The target is a bacterial histidine triad nucleotide-binding protein.

Target sequence: MGCLFCNIINGKTPATKVYEDDTVFAFEDIHPQAPVHVLIVPKIHAERIEDLNSNNSFMMADVFLAVKEVAKIKGIDQKGYRVIINNGKSSGQVIWHIHVHVLGGKDNLGPMLLR

Starting nanobody, numbered sequentially: QVQLQESGGGLVQPGGSLRLSCIASGRTFSILLIGWFRQVPGKERTFVSGITLAKGRTYYVNSVKGRFTISRDRAKNTVYLQMNSLKPEDTAVYYCAAFEIGGPTTYWGQGTQVTVSS

Predicted starting complex, target first:
């Protein structure tokens, strides 16, 4: 059973790969909310930001460097994009593996933060 | 399923050098990265350096940049930490750790003591 995103990383569950390096895997969201909707995950398994510690946190910079690569691959780096991390139950996190959403490919993504 | 054995620790004077080795055995094909960590008694273990096993991407904590060099020998399943210009604050037990691809498990070695004193 295990983690869905770990299974995607290990090739046990199919996904449309966008980018991969030694520490990061990025793939298409199957229910996209923008013309570009990519999920970026560290290859280590950590459920939430609270599970990061001095032993595993050094790899998290790779996730944000991968955002840059994904934006370039998807052609959204010049116009801009939105980066979202849903952390914990109240944010709507459903898959318990840290993942970053990259949303773009529209002239206006609309506000998320009001006033 | 993965076993790690450190070696190369010892007593050295300030400014001296040591080379640590971490030999991995068992199910090593699933290892993403091997890192070196250090621990001073009474304090939590902290990251020192790491190297990915596929393409050899390296990581260093700022306090060791320019003094420590991490490398690997793929044929021997061994990761090395060359420690130059050692300082008393580098005194610690050094552990190697292996991080698995797509899994929660981190494997730790038993540690090797490094002591830098005059």
């Amino acid at each position: 059973m295990g983690c869905l995103f770990c299974n995607i990383i290990n090739g046990k569950t199919p996904a449309t790969k966008v980018y991969e390096d030694d520490t990061v895997f990025a793939f298409e969201d199957i229910h996209p909310q923008a013309p570009v909707h990519v999920l970026i995950v560290p290859k280590i398994h950590a459920e939430r930001i609270e599970d990061l510690n001095s032993n595993n946190s050094f790899m998290m910079a790779d996730v944000f460097l991968a955002v840059k690569e994904v934006a370039k691959i998807k052609g959204i780096d010049q116009k801009g994009y939105r980066v979202i991390i849903n952390n914990g139950k109240s944010s709507g996190q459903v898959i318990w593996h840290i993942h970053v959403h990259v949303l773009g490919g529209k002239d206006n993504l609309g506000p998320m933060l009001l006033r | 399923q993965v076993q790690l054995q450190e070696s190369g620790g010892g007593l050295v004077q300030p400014g001296g050098s040591l080379r640590l080795s971490c030999i991995a055995s068992g199910r090593t094909f699933s290892i993403l990265l091997i890192g070196w960590f250090r621990q001073v008694p009474g304090k939590e273990r902290t990251f020192v350096s790491g190297i990915t096993l596929a393409k050899g991407r390296t990581y260093y904590v700022n306090s060791v940049k320019g003094r420590f060099t991490i490398s690997r020998d793929r044929a021997k399943n061994t990761v090395y930490l060359q420690m130059n210009s050692l300082k008393p604050e580098d005194t610690a037990v050094y552990y190697c750790a292996a991080f698995e691809i797509g899994g929660p498990t981190t494997y730790w070695g038993q540690g090797t003591q490094v002591t830098v004193s005059s």

All structures and effects of edits described here are computed predictions, not measurements.

Do T52H, I101Q and G103Q together strengthen predicted binding, when binder T52 rests against and hydrogen-bonds to target D22, I101 grazes target I9, N10 and K43, and G103 grazes target C6, K43 and H45? No, predicted binding weakens sharply. No reliable pose emerges, and no single edit can be blamed. The starting sequence remains the baseline, the best design so far, on which each new design is built.

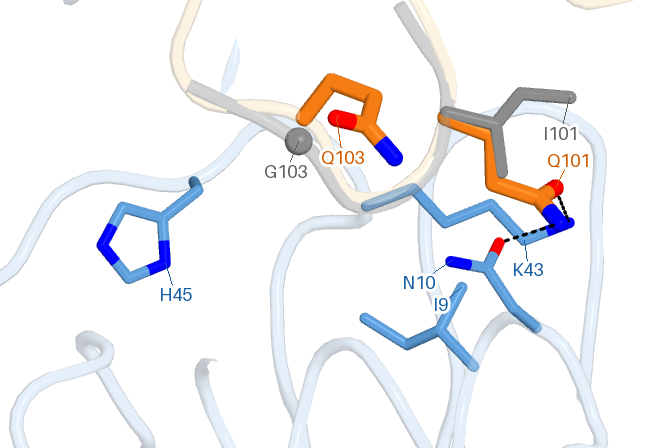
I101Q and G103Q near target I9, N10, K43 and H45, with old side chains gray, new ones orange and target residues blue. In every panel, a dashed line is a polar contact in that particular model; only those that persist from model to model count as bonds in the text.

Does I101W, replacing the CDR3 isoleucine that skims target I9, N10 and K43, improve or worsen modelled binding? It worsens it greatly. The binder cannot be placed with confidence, perhaps because tryptophan is too bulky here.

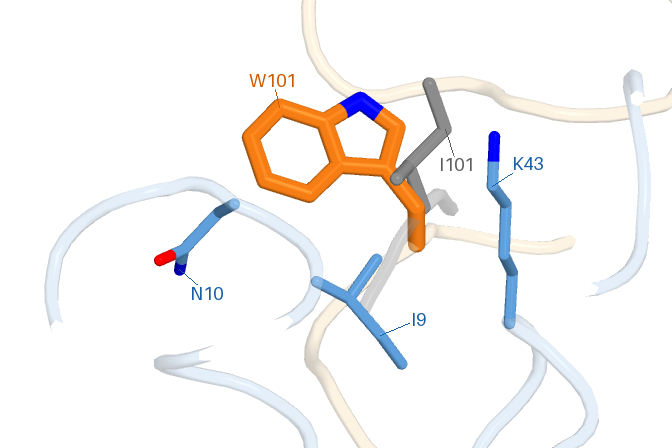
I101W near target I9, N10 and K43.

Does R57T improve recognition, given that binder R57 in CDR2 forms a salt bridge with target D62? No, predicted recognition worsens. T57 hydrogen-bonds to target D22 instead, and binder L32 gains contact with target I44, but these apparently do not repay the lost charge pair.

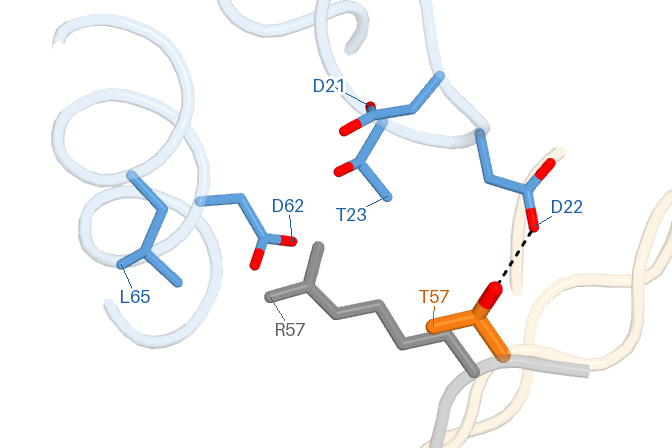
R57T near target D22, T23 and D62.

Is G103F an upgrade on the CDR3 glycine that brushes target C6, K43 and H45? No, it is a large predicted downgrade, with no dependable pose. The loop may need glycine's flexibility or lack room for a ring.

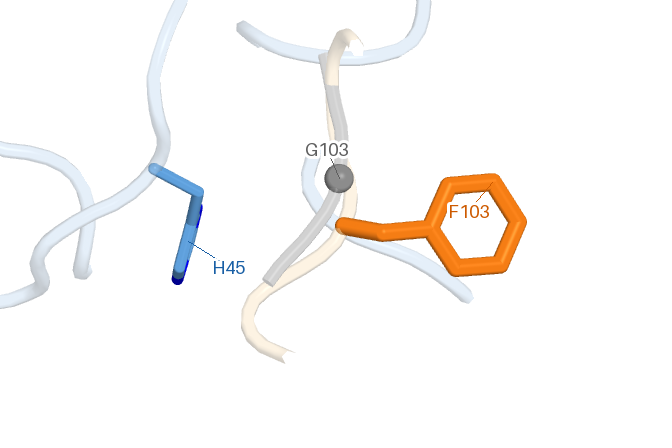
G103F beside target H45.

Could G102D tighten the hold, where binder G102 makes a backbone-to-backbone hydrogen bond with target K43? No, the expected hold is looser. D102 lies against target C6 and N10 and hydrogen-bonds to the latter, but the backbone bond disappears. Glycine may permit the loop shape that this bond requires.

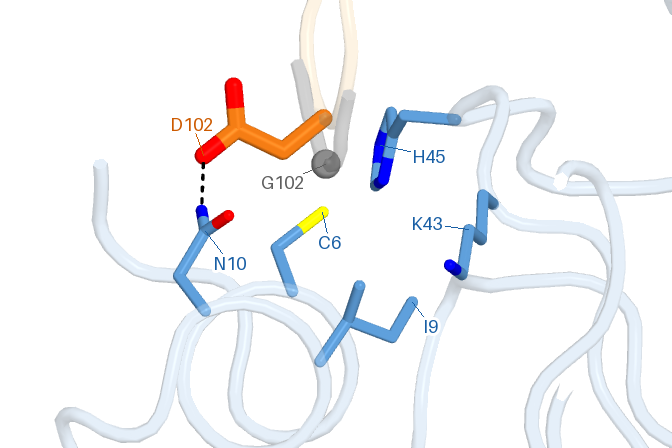
G102D near target C6, N10 and K43.

Does L32W, enlarging the CDR1 leucine that leans on target K43, bring stronger binding? No, predicted binding is much weaker. W32 reaches target T23, K43, I44 and M59, while binder Y59 and I101 gain target T23 and N10, respectively. However, the G102 backbone bond goes, binder F99 loses target M59, and binder W108 loses target N55. The big ring seems to gain its contacts by unseating others.

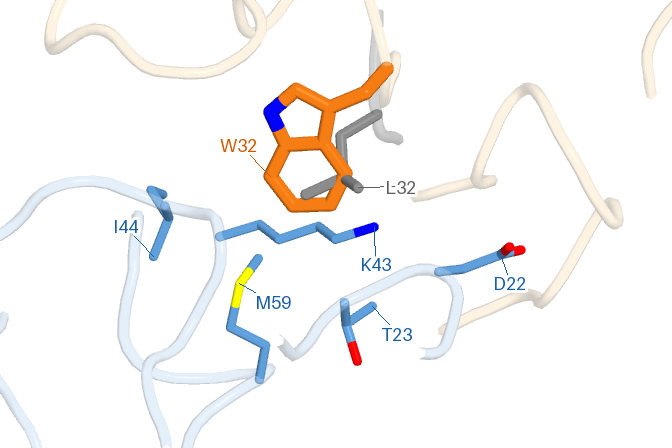
L32W near target T23, K43, I44 and M59.

Does Y59N help or harm modelled binding, when this CDR2 tyrosine lies against target F58 and D62 and hydrogen-bonds to the latter? It harms it severely. N59 hardly reaches target D62, and binder F99 loses target M59. Asparagine is probably too short to replace either the ring or its hydroxyl.

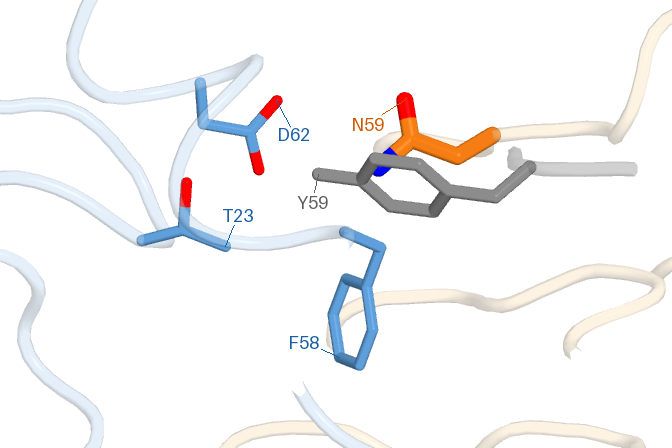
Y59N near target T23, F58 and D62.

Does G102K, at the glycine bonded to the backbone of target K43, confer better recognition? No, computed recognition declines. The bond is lost, and the new lysine sits near target K12, another positive charge. Since both charges fare worse here, losing glycine is the likely shared cause.

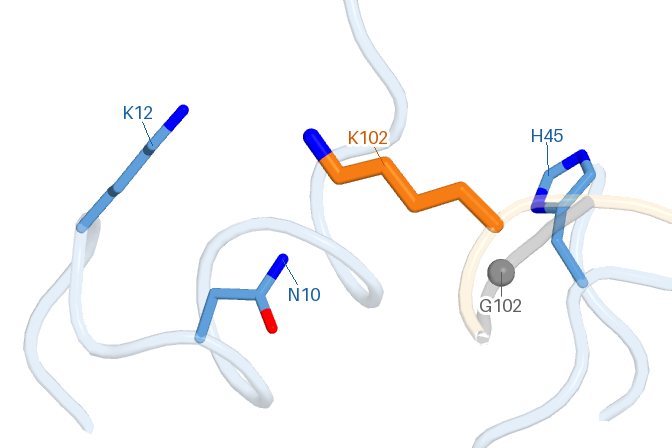
G102K near target N10, K12 and H45, with the old binder laid onto the new pose.

Is L33I an upgrade on the CDR1 leucine that rests on target F58? Yes, it is a predicted upgrade, and this design becomes the baseline. I33 keeps target F58 and adds target M59. Branching closer to the backbone seems to fit this hydrophobic patch better without adding bulk.

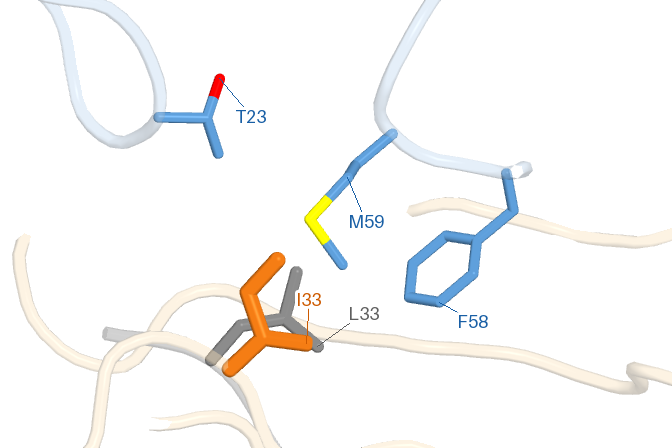
L33I near target T23, F58 and M59.

Could R57T, removing the salt bridge to target D62, give this new baseline a tighter hold? No, the modelled hold loosens again. Threonine once more hydrogen-bonds to target D22, which alone seems a poor exchange.

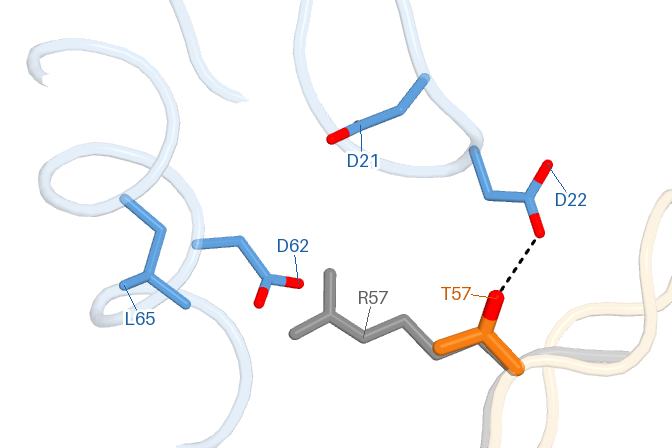
R57T near target D21, D22, D62 and L65.

Does F99V strengthen binding, when this CDR3 phenylalanine now spans target N55, N56, F58 and M59? No, predicted binding falls steeply. V99 contacts only target I44, and binder I33, F47 and W108 lose target M59, F58 and N55, respectively. The ring probably seats the surrounding interface in a way that the smaller valine cannot.

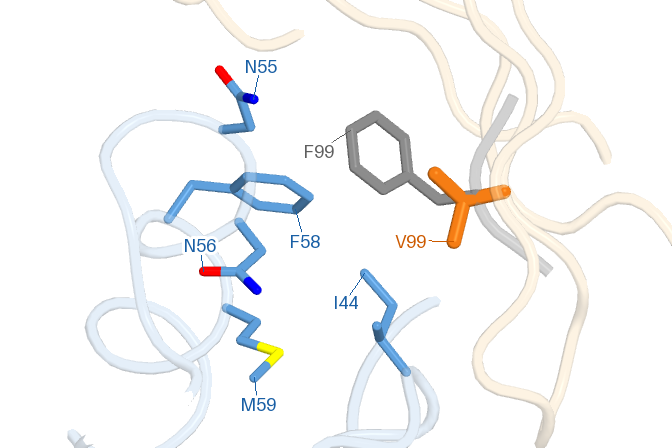
F99V near target I44, N55, N56, F58 and M59.

Does Y59V improve or worsen expected binding, given the tyrosine's contact with target F58 and hydrogen bond to target D62? It worsens it drastically, leaving no trustworthy pose. Together with Y59N, this suggests that neither a small polar nor a small hydrophobic side chain can stand in for tyrosine.

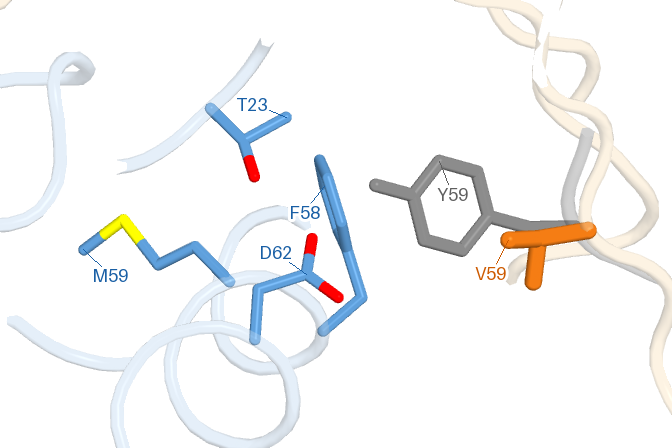
Y59V near target F58, M59 and D62.

Does G102D, at the glycine paired with target K43's backbone, improve recognition now that binder I33 is present? No, predicted recognition worsens. D102 hydrogen-bonds to target N10 and binder I101 settles against target K43, but the backbone pairing is again lost, which likely matters more.

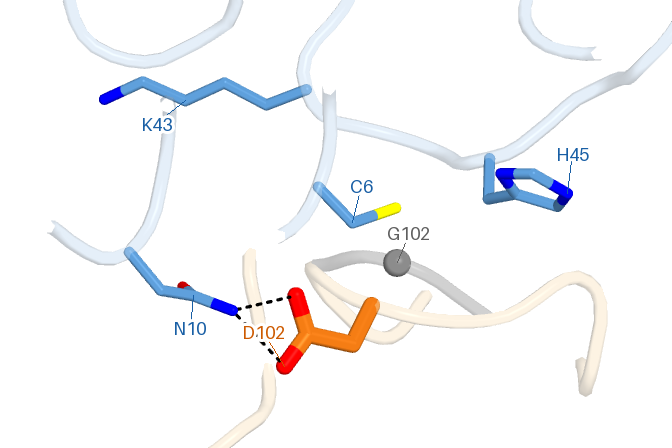
G102D near target C6, N10, K43 and H45.

Are I33P, F99S and I101L together an upgrade, where binder I33 and F99 share target F58 and M59, F99 also meets target N55 and N56, and I101 skims target I9, N10 and K43? No, they are a major predicted downgrade, without a reliable pose. Stripping the hydrophobic center is a plausible cause, though the edits cannot be separated.

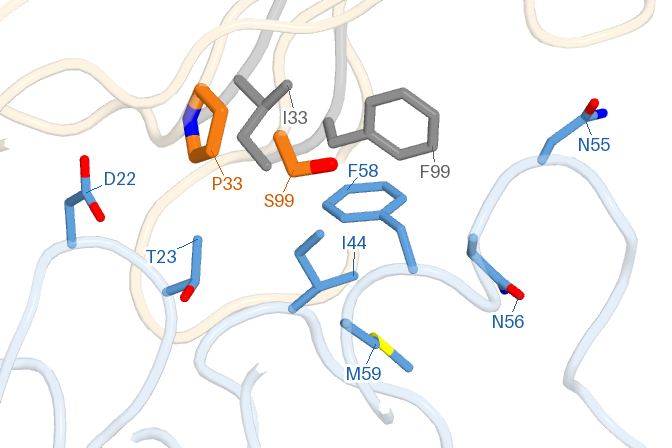
F99S and I33P near target N55, N56, F58 and M59.

Could K55G, R57T and I101R tighten the hold, where binder K55 meets target D22 through packing and a backbone hydrogen bond, R57 pairs with target D62, and I101 grazes target I9, N10 and K43? Yes, the predicted hold is tighter, and all three edits join the baseline.

G55 scarcely meets target D22, but T57 now nestles against that aspartate, bonding through both backbone and side chain. R101 lies along target I9 and hydrogen-bonds to its backbone and to target N10, despite the like charge of target K43 nearby. The backbones of binder G102 and G103 gain bonds to target N10 and H45, respectively, and target M59 trades binder F99 for Y59. Since R57T alone fares worse, its companions apparently compensate for it or change its setting, but neither can take sole credit.

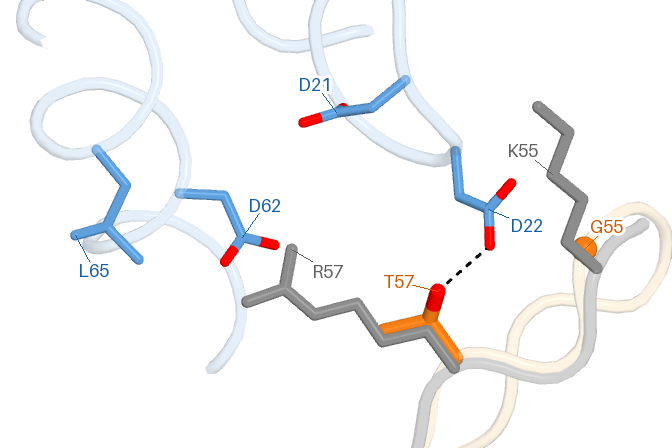
R57T and K55G near target D21, D22, D62 and L65.

Does I33G, removing the side chain that covers target F58 and M59, bring stronger binding? No, computed binding is far weaker. G33 makes no lasting contact, and binder T57 loses its packing and backbone bond with target D22, although binder G55 gains a backbone bond there. Glycine probably leaves a gap over the hydrophobic patch.

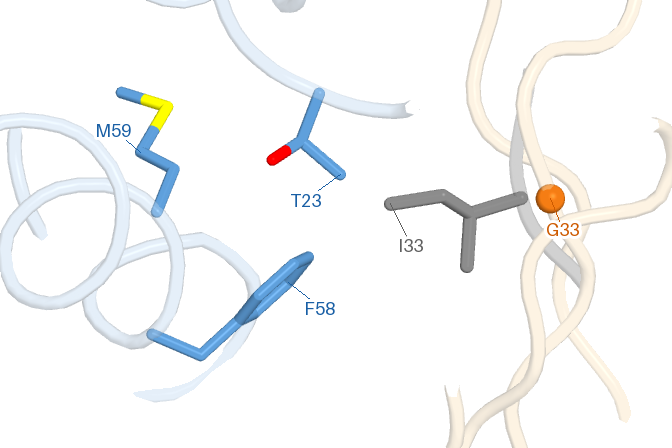
I33G near target T23, F58 and M59.

Does Y59H help or harm predicted binding, when the tyrosine touches target F58, M59 and D62 and hydrogen-bonds to that aspartate? It harms it greatly. H59 keeps its contact and bond with target D62 but loses both hydrophobic partners, and among other shifts binder I33 loses target M59. The hydrogen bond alone therefore seems insufficient.

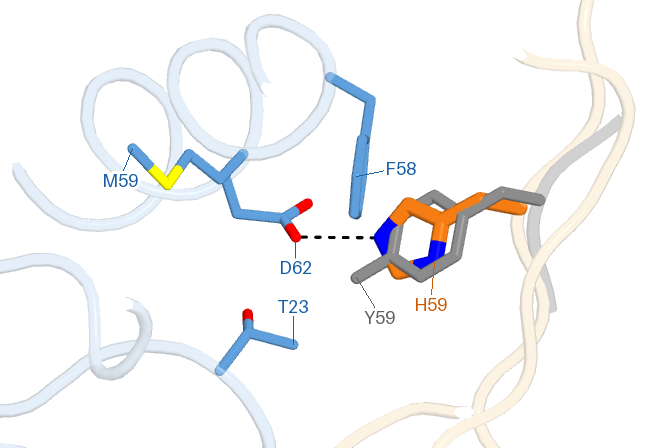
Y59H near target F58, M59 and D62.

Does R101Y improve recognition, replacing the arginine that bonds to target I9 and N10 but sits near positively charged target K43? No, modelled recognition is much worse. Y101 rests on target I9 and K43 without those hydrogen bonds, and the neighboring backbone bonds to target N10 and H45 vanish too. Arginine's flexible reach and hydrogen-bond donors appear to organize the loop, outweighing any repulsion.

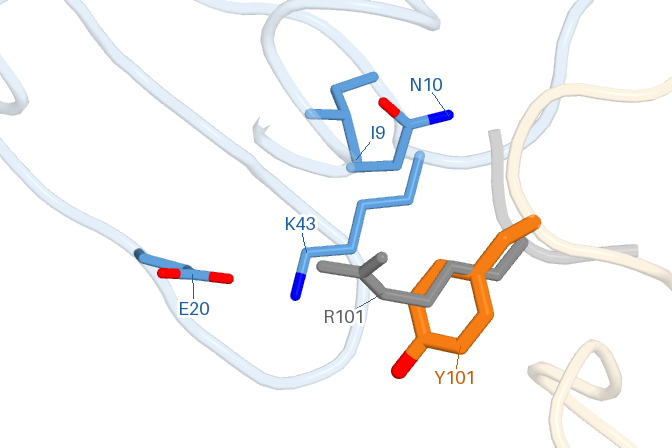
R101Y near target I9, N10, E20 and K43.

Are L32W, T52H and G56Y an upgrade, where binder L32 leans on target K43, T52 hydrogen-bonds to target D22, and G56 just brushes that aspartate? No, they are a severe predicted downgrade, with no convincing pose. All three add bulk, so crowding is plausible, though only L32W has also fared badly alone.

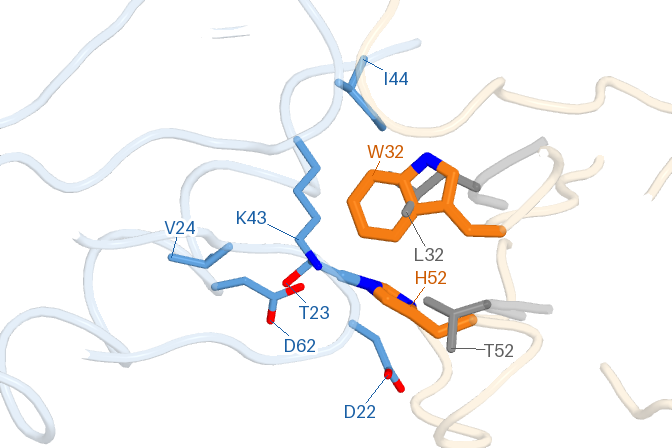
L32W and T52H near target D22, T23, K43 and I44.

The best design carries L33I, K55G, R57T and I101R, and is predicted to bind far better than the start, with a confidently modelled interface.

Its sequence: QVQLQESGGGLVQPGGSLRLSCIASGRTFSILIIGWFRQVPGKERTFVSGITLAGGTTYYVNSVKGRFTISRDRAKNTVYLQMNSLKPEDTAVYYCAAFERGGPTTYWGQGTQVTVSS

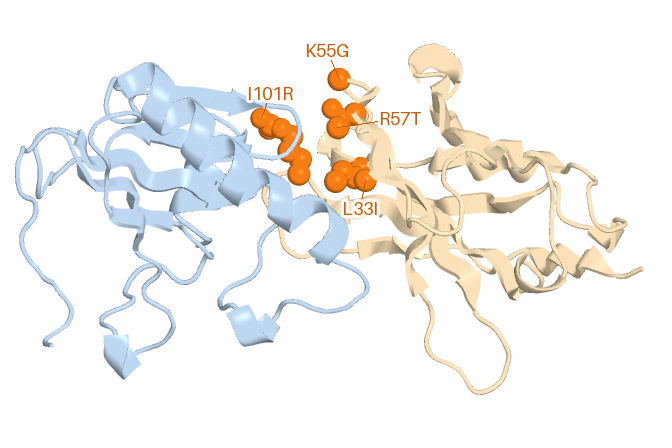
The final complex, with the target pale blue, the binder pale orange and side chains that differ from the start as orange spheres.

What, then, does this target want from a binder? The predictions favor hydrophobic cover for target F58 and M59, supplied collectively by binder I33, F47, Y59 and F99, with the tyrosine also bonding to target D62. Binder L32 rests on target K43, and the aromatic F37 and W108 on target N55. Around this center they favor hydrogen bonds: binder T52 and T57 to target D22, R101 to target I9 and N10, and the backbones of G102 and G103 to target N10, K43 and H45. They disfavor shrinking binder positions 33, 59 or 99, placing large rings at 32, 101 or 103, replacing G102 with a charged residue, and giving up the R57 salt bridge without the accompanying edits.